# Redesigning a nanobody against an Asp23/Gls24 family protein

The target is an Asp23/Gls24 family envelope stress response protein from Bacillota.

Target sequence: MPSGDTMAQEYVLIQPDHAHLGQIALTKEVFEMIARIACEEEDGVAGLDVGPLKRPVLCKIQDNLLNVHVEVKIKYGSNVSKVCEDLQLKIFQAVLQMTDLKCNLIDIKVAGFAFNAH

Starting nanobody, numbered sequentially along the chain: QVQLVESGGGLVQAGGSLRLSCAASESISSLAIMGWFRQAPGPEREFVATIKISDGETYYRNSVKGRFTISRDNAKNTVYLQMNNMKPEDTAVYYCAALRITGLRILGGFDYWGQGTQVTVSS

Structure prediction before any mutation:
Amino acid sequence: MPSGDTMAQEYVLIQPDHAHLGQIALTKEVFEMIARIACEEEDGVAGLDVGPLKRPVLCKIQDNLLNVHVEVKIKYGSNVSKVCEDLQLKIFQAVLQMTDLKCNLIDIKVAGFAFNAH
Amino acid sequence: QVQLVESGGGLVQAGGSLRLSCAASESISSLAIMGWFRQAPGPEREFVATIKISDGETYYRNSVKGRFTISRDNAKNTVYLQMNNMKPEDTAVYYCAALRITGLRILGGFDYWGQGTQVTVSS
Repeated sequence: MPSGDTMAQEYVLIQPDHAHLGQIALTKEVFEMIARIACEEEDGVAGLDVGPLKRPVLCKIQDNLLNVHVEVKIKYGSNVSKVCEDLQLKIFQAVLQMTDLKCNLIDIKVAGFAFNAH
Repeated sequence: QVQLVESGGGLVQAGGSLRLSCAASESISSLAIMGWFRQAPGPEREFVATIKISDGETYYRNSVKGRFTISRDNAKNTVYLQMNNMKPEDTAVYYCAALRITGLRILGGFDYWGQGTQVTVSS
């Protein structure tokens, strides 16, 4: 059952009926994977904030609006604002390139720093 | 308020080239991303290419990779789309778009759009 003013979705339809062959849809897990890879590739990002009860990459789809939430650790000594802005743009561009969809919202939470101890 | 004006559209034979220009009404260095979208017969505008203004990083729709190049000239406040080896499938109205980041989040996709320029590729 929908609740409130918006309806949560598990996917976005990108072709509802392509040449009478059926539908093409992208699940929220597709966008989560794209965002995860962007985080792994971004300079200044040490990694996702992983843990037993943590979900560091979360995508929500409401009324075909894609909202991306990531929690990351930043390399110590980096300019946090610049790294986060660059990460937002990388996620936005990667999703656009791979799916033709524009993100509605990209939220970055910095959960801490890493000191290259690995 | 940024205004975007496209130019360079027209008719070209398959295999030919065109260069689109998008002139901005203010310095493009204040923008985060500029790009090109197109609308062919069919319901929706589709992504073609984007460029990150600060460092020139580019992204392309797979069907145009290797044929189209987006570039910028900060001194002229202009972004270009060089379209080579054009195909009839590239026929569309091409729109310039820009995104400015204000604050901590990207909201609502691209903030500014041009009026569009028609590109027609004859077979």

All structures and effects described here are predictions from a structural model, plausible but not verified by experiment.

## A32S/I101L/R105K

The first candidate, A32S/I101L/R105K, is predicted to bind better than the starting nanobody. In CDR1, Ser32 rests against target Leu89, as alanine did. In CDR3, Leu101 keeps its contact with Leu89 and also reaches target Glu85, while Lys105 preserves arginine's contact with target Leu105 and salt bridge to target Asp107. A closer fit may explain the gain, though no single change can be credited. This becomes the template, the design on which further changes are made.

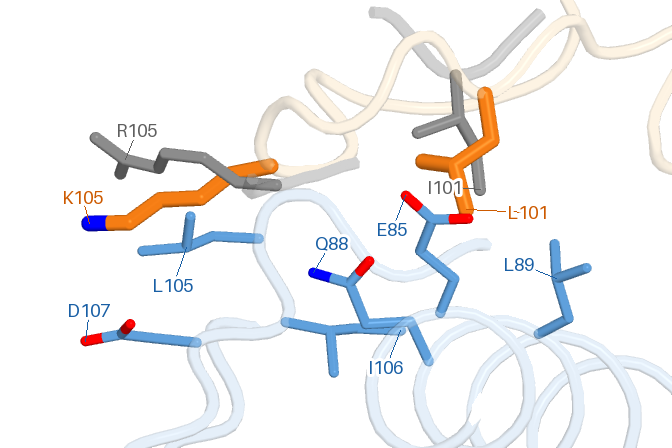
R105K and I101L near target Glu85, Leu89, Leu105 and Asp107, with old side chains gray, new ones orange and target residues blue. Here and below, any dashes link polar atoms that lie close in one sampled model; a bond that most other predictions lack is treated as absent in the text.

## E57S/L101S/K105S

With E57S/L101S/K105S, the modelled interaction gets much weaker, and the binder has no reliable placement. In the template, Glu57 of CDR2 pairs with target Lys90, Leu101 covers target Leu89, and Lys105 pairs with target Asp107. Short, neutral serines can supply neither the charges nor the hydrophobic surface, a likely reason for the loss.

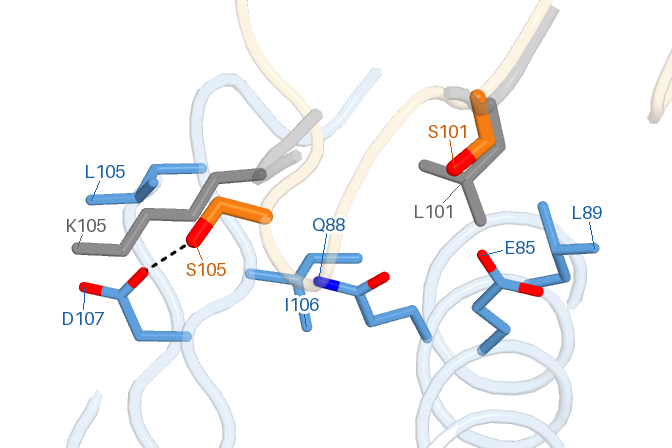
K105S and L101S beside target Glu85, Leu89, Leu105 and Asp107.

## S32V/I106F/G108M

S32V/I106F/G108M ranks far worse, leaving the binding mode uncertain. The template's Ser32 touches target Leu89, its Ile106 lies against target Phe92, and its Gly108 makes a backbone-to-backbone hydrogen bond with target Asn104. Each change adds bulk, which may crowd these close contacts.

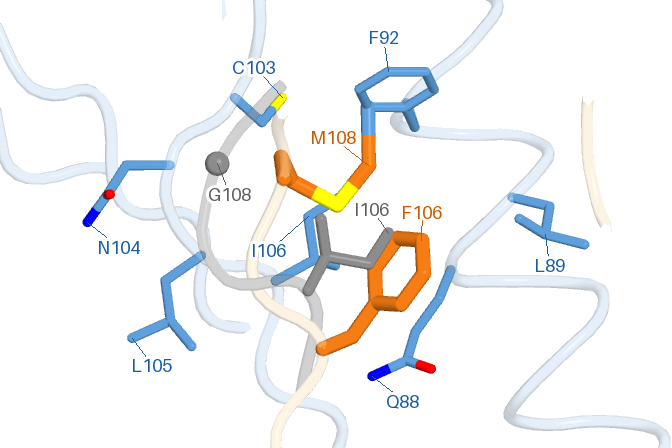
I106F and G108M near target Gln88, Phe92 and Asn104.

## I51Y/K52R/Y59F/L107R

The changes I51Y/K52R/Y59F/L107R are predicted to improve binding. Lys52 in CDR2 formed a salt bridge with target Asp86. Arg52 instead pairs with target Glu42, hydrogen-bonds to the Asp86 backbone and stays against Leu89, while binder Ser54 gains a hydrogen bond to Asp86. Phe59 keeps tyrosine's contacts with target Gln93, Ala94 and Gln97, and binder positions 51 and 107 remain peripheral.

Arginine's broad guanidinium group plausibly supports this richer network, although its effect is not isolated. There are costs: Arg52 sits near target Lys90 and Glu57 near target Glu42, both like-charge pairs, and binder Tyr60 loses its backbone hydrogen bond to Gln97. This candidate is the new template.

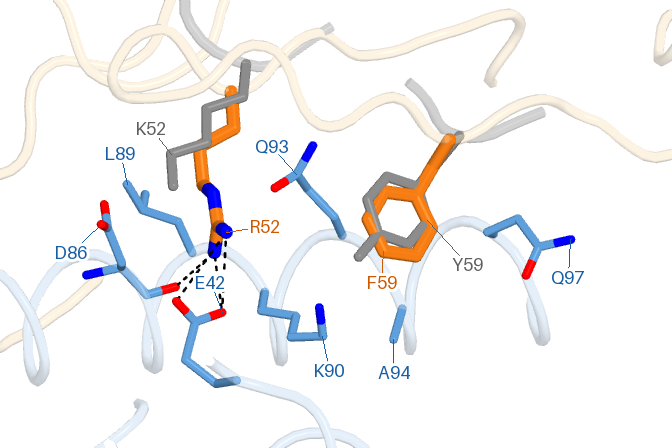
K52R and Y59F with target Glu42, Asp86, Lys90, Gln93 and Gln97.

## I33E/E57W/F59L/F110M

I33E/E57W/F59L/F110M is predicted to destabilize the complex severely, and no dependable arrangement emerges. Glu33 puts a charge where isoleucine met target Leu89, and Trp57 cannot pair with target Lys90. The binder also gives up the aromatic rings that faced target Gln93 (Phe59) and Phe92 (Phe110). Any of these could contribute.

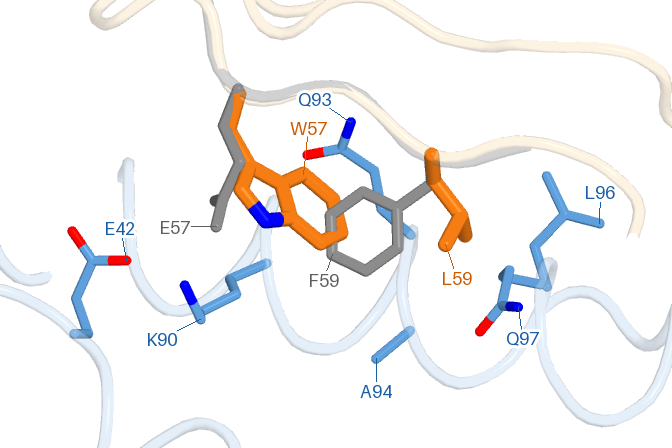
F59L and E57W overlaid on the template's pose, near target Glu42, Lys90, Gln93 and Gln97.

## Y51D/L104F/G108R/G109T

Y51D/L104F/G108R/G109T ranks worse than the template. In CDR3, Phe104 keeps leucine's backbone hydrogen bond to target Gln88 and spreads across Ser81, Cys84 and Glu85. Arg108, however, touches target Leu65 and loses glycine's backbone bond to target Asn104, while Asp51 and Thr109 only graze the target. The lost bond, or reduced loop flexibility, may outweigh the added surface.

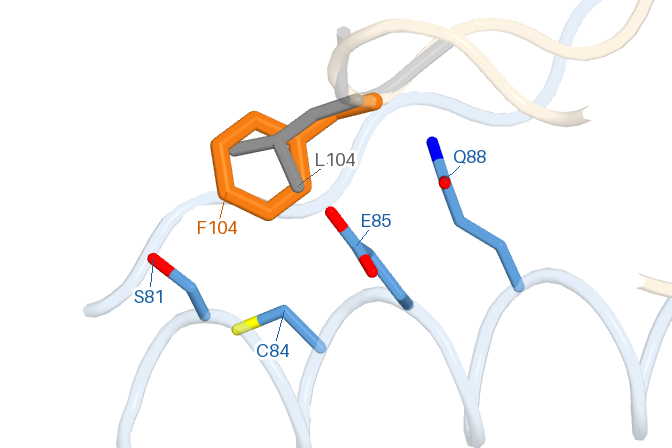
L104F against target Ser81, Cys84, Glu85 and Gln88.

## I33P/R52K/K105R/R107K

Predicted binding is far worse for I33P/R52K/K105R/R107K, whose position on the target is unresolved. Lys52 and Arg105 were both present in the starting complex, and binder position 107 is peripheral. Suspicion therefore falls on Pro33, which could distort CDR1 beside target Leu89 and Gln93, though losing the Arg52 network may add to the damage.

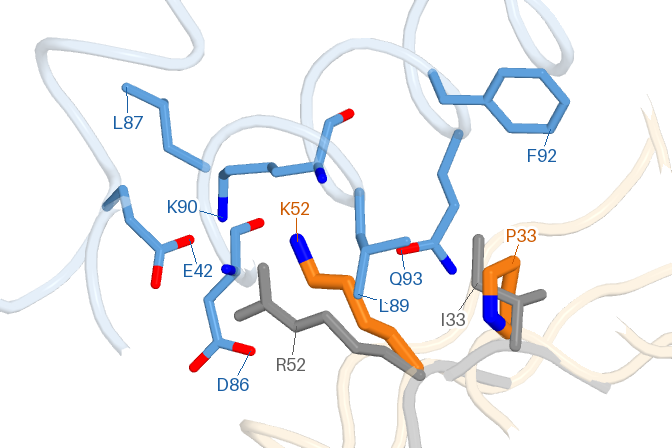
R52K and I33P superimposed on the template's pose, with target Glu42, Asp86, Leu89 and Gln93.

## T50V/E57L/L104D/F110Y

The modelled interaction weakens sharply with T50V/E57L/L104D/F110Y, and the binder finds no convincing seat. Val50 lacks the hydroxyl of the threonine that hydrogen-bonds to target Gln93, and Leu57 cannot pair with target Lys90. Binder Asp104 may bring negative charge near target Glu85, while Tyr110 adds a polar group beside target Phe92.

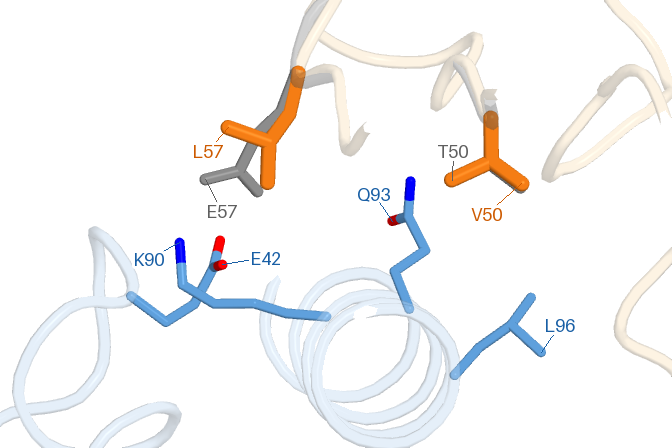
E57L and T50V placed on the template's pose, near target Lys90 and Gln93.

## G103T/L104S/G108S

G103T/L104S/G108S is predicted to impair binding. Binder Thr103 and Ser104 make no consistent contact, so the backbone hydrogen bond to target Gln88 disappears. Ser108 loses the bond to target Asn104 and only brushes target Lys102 and Cys103. CDR3 seems to loosen, and binder Tyr60's recovered bond to target Gln97 does not compensate.

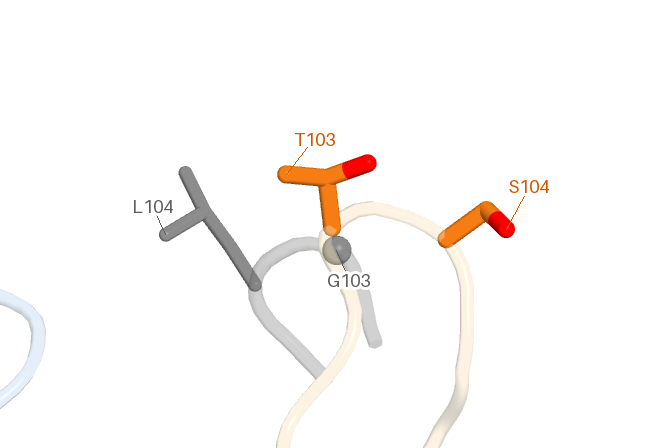
L104S and G103T, with the template overlaid on the new pose and no target residue near enough to draw.

## T50V/L101E/F110Q

T50V/L101E/F110Q ranks far below the template and yields no trustworthy geometry. Val50 again forfeits the hydrogen bond to target Gln93. Glu101 places a carboxylate where leucine met target Glu85 and Leu89, and Gln110 replaces the ring against target Phe92. Charge repulsion and lost hydrophobic cover are both plausible causes.

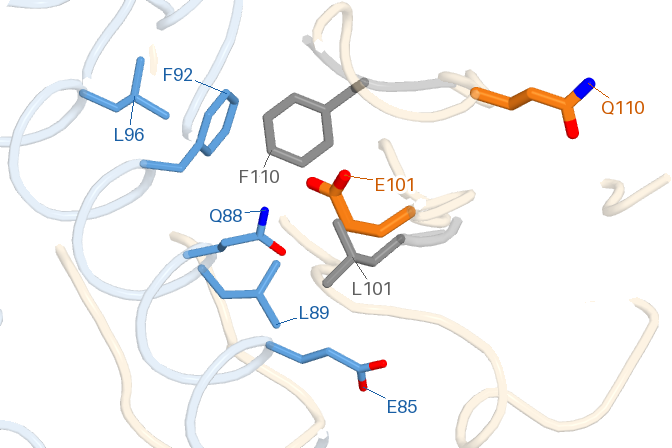
L101E and F110Q laid over the template's pose, beside target Glu85, Leu89 and Phe92.

## E57T

On its own, E57T is predicted to bind far worse, with no well-defined complex. Threonine would relieve the binder's like-charge approach to target Glu42, but cannot form the salt bridge to target Lys90. That bridge appears to matter much more, and its loss might also explain the earlier candidates with Ser57, Trp57 or Leu57.

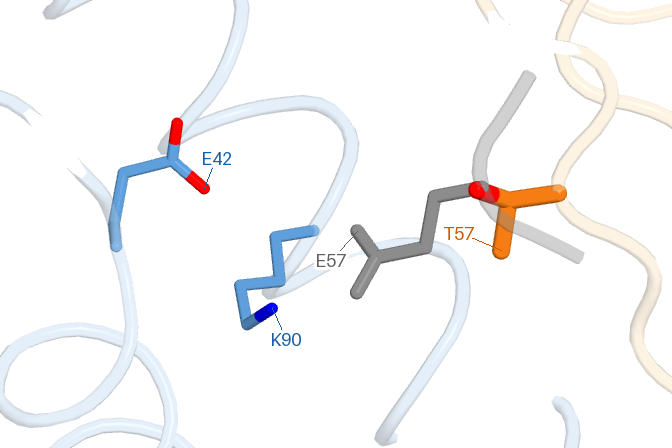
E57T with target Glu42 and Lys90.

## I33M/L99F/G103Y

With I33M/L99F/G103Y, the modelled interaction gets weaker. Met33 adds target Phe92 to isoleucine's contacts with Leu89 and Gln93. In CDR3, Phe99 settles against Leu89 and Phe92 where leucine hardly reached the target, and binder Leu104 gains contact with target Glu85. Tyr103 finds no lasting partner, where glycine skimmed target Gln88. These mostly added contacts do not explain the decline.

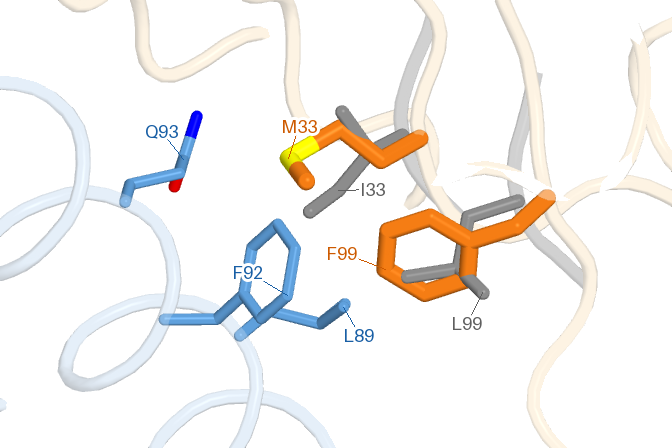
I33M and L99F near target Leu89, Phe92 and Gln93.

## F59A

The single change F59A is predicted to destabilize the complex. Phenylalanine spanned target Gln93, Ala94 and Gln97, whereas alanine reaches only Gln97. Binder Arg52 also loses its salt bridge to target Glu42, and Ser54 its hydrogen bond to target Asp86. New contacts with target Phe92 and Gln93 do not make up for this, suggesting that the ring both covers the helix and positions CDR2.

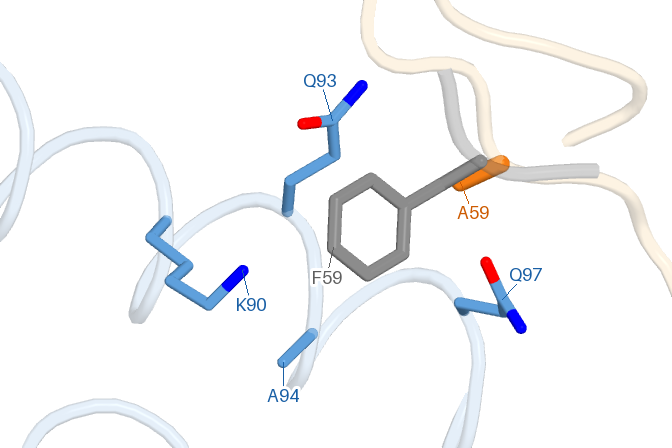
F59A beside target Gln93, Ala94 and Gln97.

## R52Y/S54K/L104Y

R52Y/S54K/L104Y is predicted to impair binding greatly, and the model cannot settle on an orientation. Tyr52 cannot reproduce arginine's salt bridge to target Glu42, and Lys54 replaces the small serine bonded to target Asp86. Binder Tyr104 adds bulk near target Gln88. Disruption of the CDR2 network is a reasonable, but unisolated, explanation.

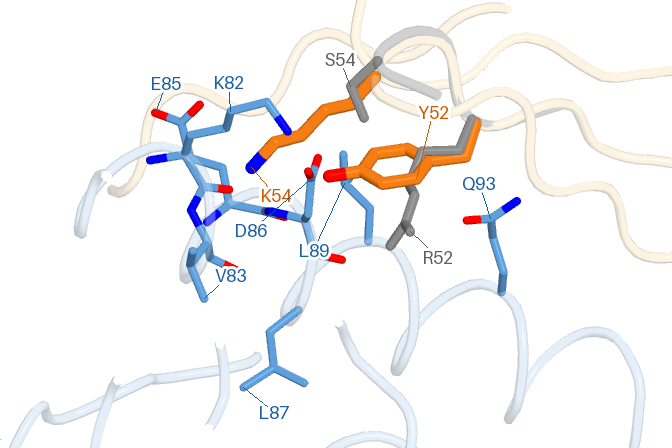
R52Y and S54K superimposed on the template's pose, near target Glu85, Asp86 and Leu89.

## I33V/F59L/I106V/R107K

I33V/F59L/I106V/R107K ranks much worse and leaves the interface undefined. The changes look conservative, but they trim binder side chains facing target Leu89 (position 33), Gln93 and Ala94 (position 59), and Gln88 and Phe92 (position 106). Small gaps may add up, while the binder's peripheral Lys107 probably matters less.

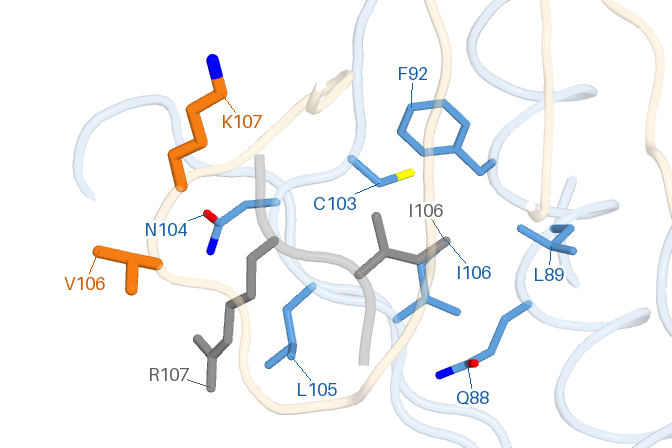
I106V and R107K overlaid on the template's pose, with target Gln88, Phe92 and Asn104.

## S32I/L101F/G109L

For S32I/L101F/G109L, the modelled interaction is far weaker, with no credible docking. The template's Ser32 and Leu101 both meet target Leu89, so enlarging them together may overfill that space. Leu109 could also constrain CDR3, where glycine lies at the fringe of target Phe92 and Lys102.

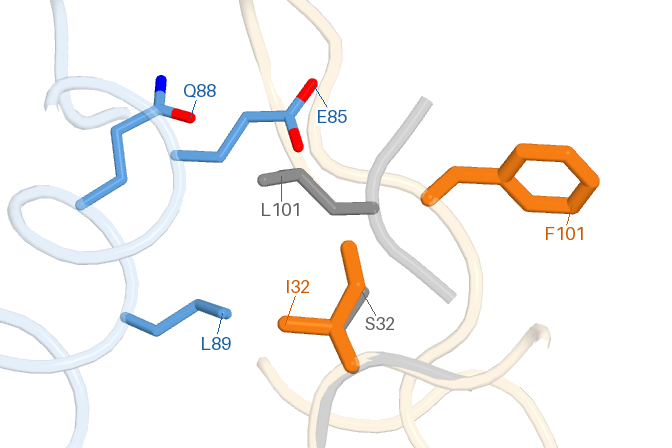
L101F and S32I placed on the template's pose, beside target Glu85, Gln88 and Leu89.

## S32L/K105R/G109L

S32L/K105R/G109L is also predicted to bind much worse, again without a clear placement. Binder Arg105, which replaces the lysine against target Leu105, was accommodated at the start. Bulk at position 32 beside target Leu89 and the loss of binder Gly109 are likelier causes, but cannot be separated.

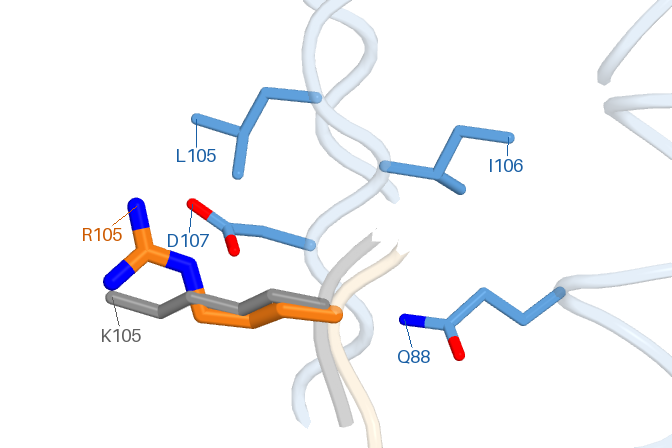
K105R near target Leu105 and Asp107.

## I33L

I33L alone is predicted to stabilize the complex. Leu33 keeps the contacts with target Leu89 and Gln93 and extends to Phe92. Binder Glu57 gains a backbone hydrogen bond to Gln93, while Leu101 loses touch with target Gln88. Met33 also reached Phe92 in a candidate that ranked worse, so that contact is no guarantee. Leucine's branching, farther from the backbone than isoleucine's, may simply fit better. The change is kept.

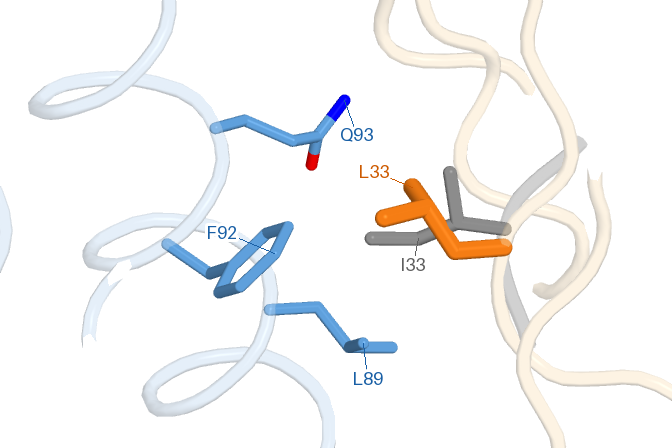
I33L against target Leu89, Phe92 and Gln93.

## What the target wants from a binder

The best design carries A32S/I33L/I51Y/K52R/Y59F/I101L/R105K/L107R. It ranks far better than the start, and its predicted interface is moderately confident.

Final sequence: QVQLVESGGGLVQAGGSLRLSCAASESISSLSLMGWFRQAPGPEREFVATYRISDGETFYRNSVKGRFTISRDNAKNTVYLQMNNMKPEDTAVYYCAALRLTGLKIRGGFDYWGQGTQVTVSS

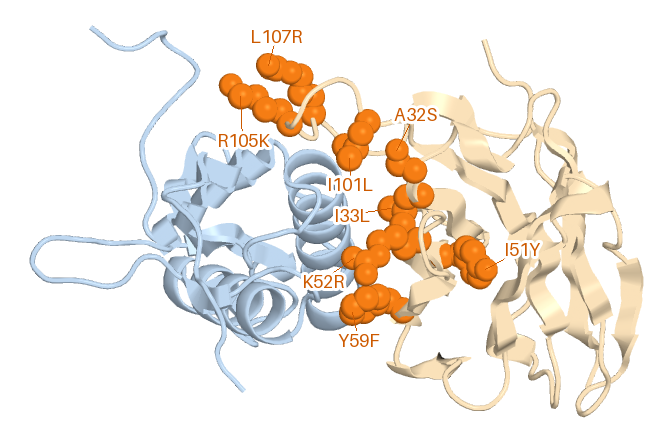
The final complex, with the target pale blue, the binder pale orange and side chains that differ from the start shown as orange spheres.

The predictions favor well-fitted hydrophobic cover for the target helix bearing Leu89, Phe92 and Leu96. The binder supplies it with leucines at 33 and 101, isoleucine at 106, and phenylalanines at 47 and 110, while a ring at 59 lies over target Gln93, Ala94 and Gln97.

Around this core, they favor glutamate at binder position 57 for target Lys90, Arg52 and Ser54 for target Glu42 and Asp86, and Thr50 for target Gln93. Framework Arg61 pairs with target Asp100. In CDR3, backbone hydrogen bonds link Leu104 to target Gln88 and Gly108 to target Asn104, and Lys105 lies along target Leu105 and Asp107.

Single changes give the clearest support to binder Glu57, Phe59 and Leu33. On the less direct evidence of combined changes, the predictions disfavor bulk at binder position 32, charged or polar replacements in the hydrophobic core, and substitution of the CDR3 glycines, even when a candidate gains contacts elsewhere.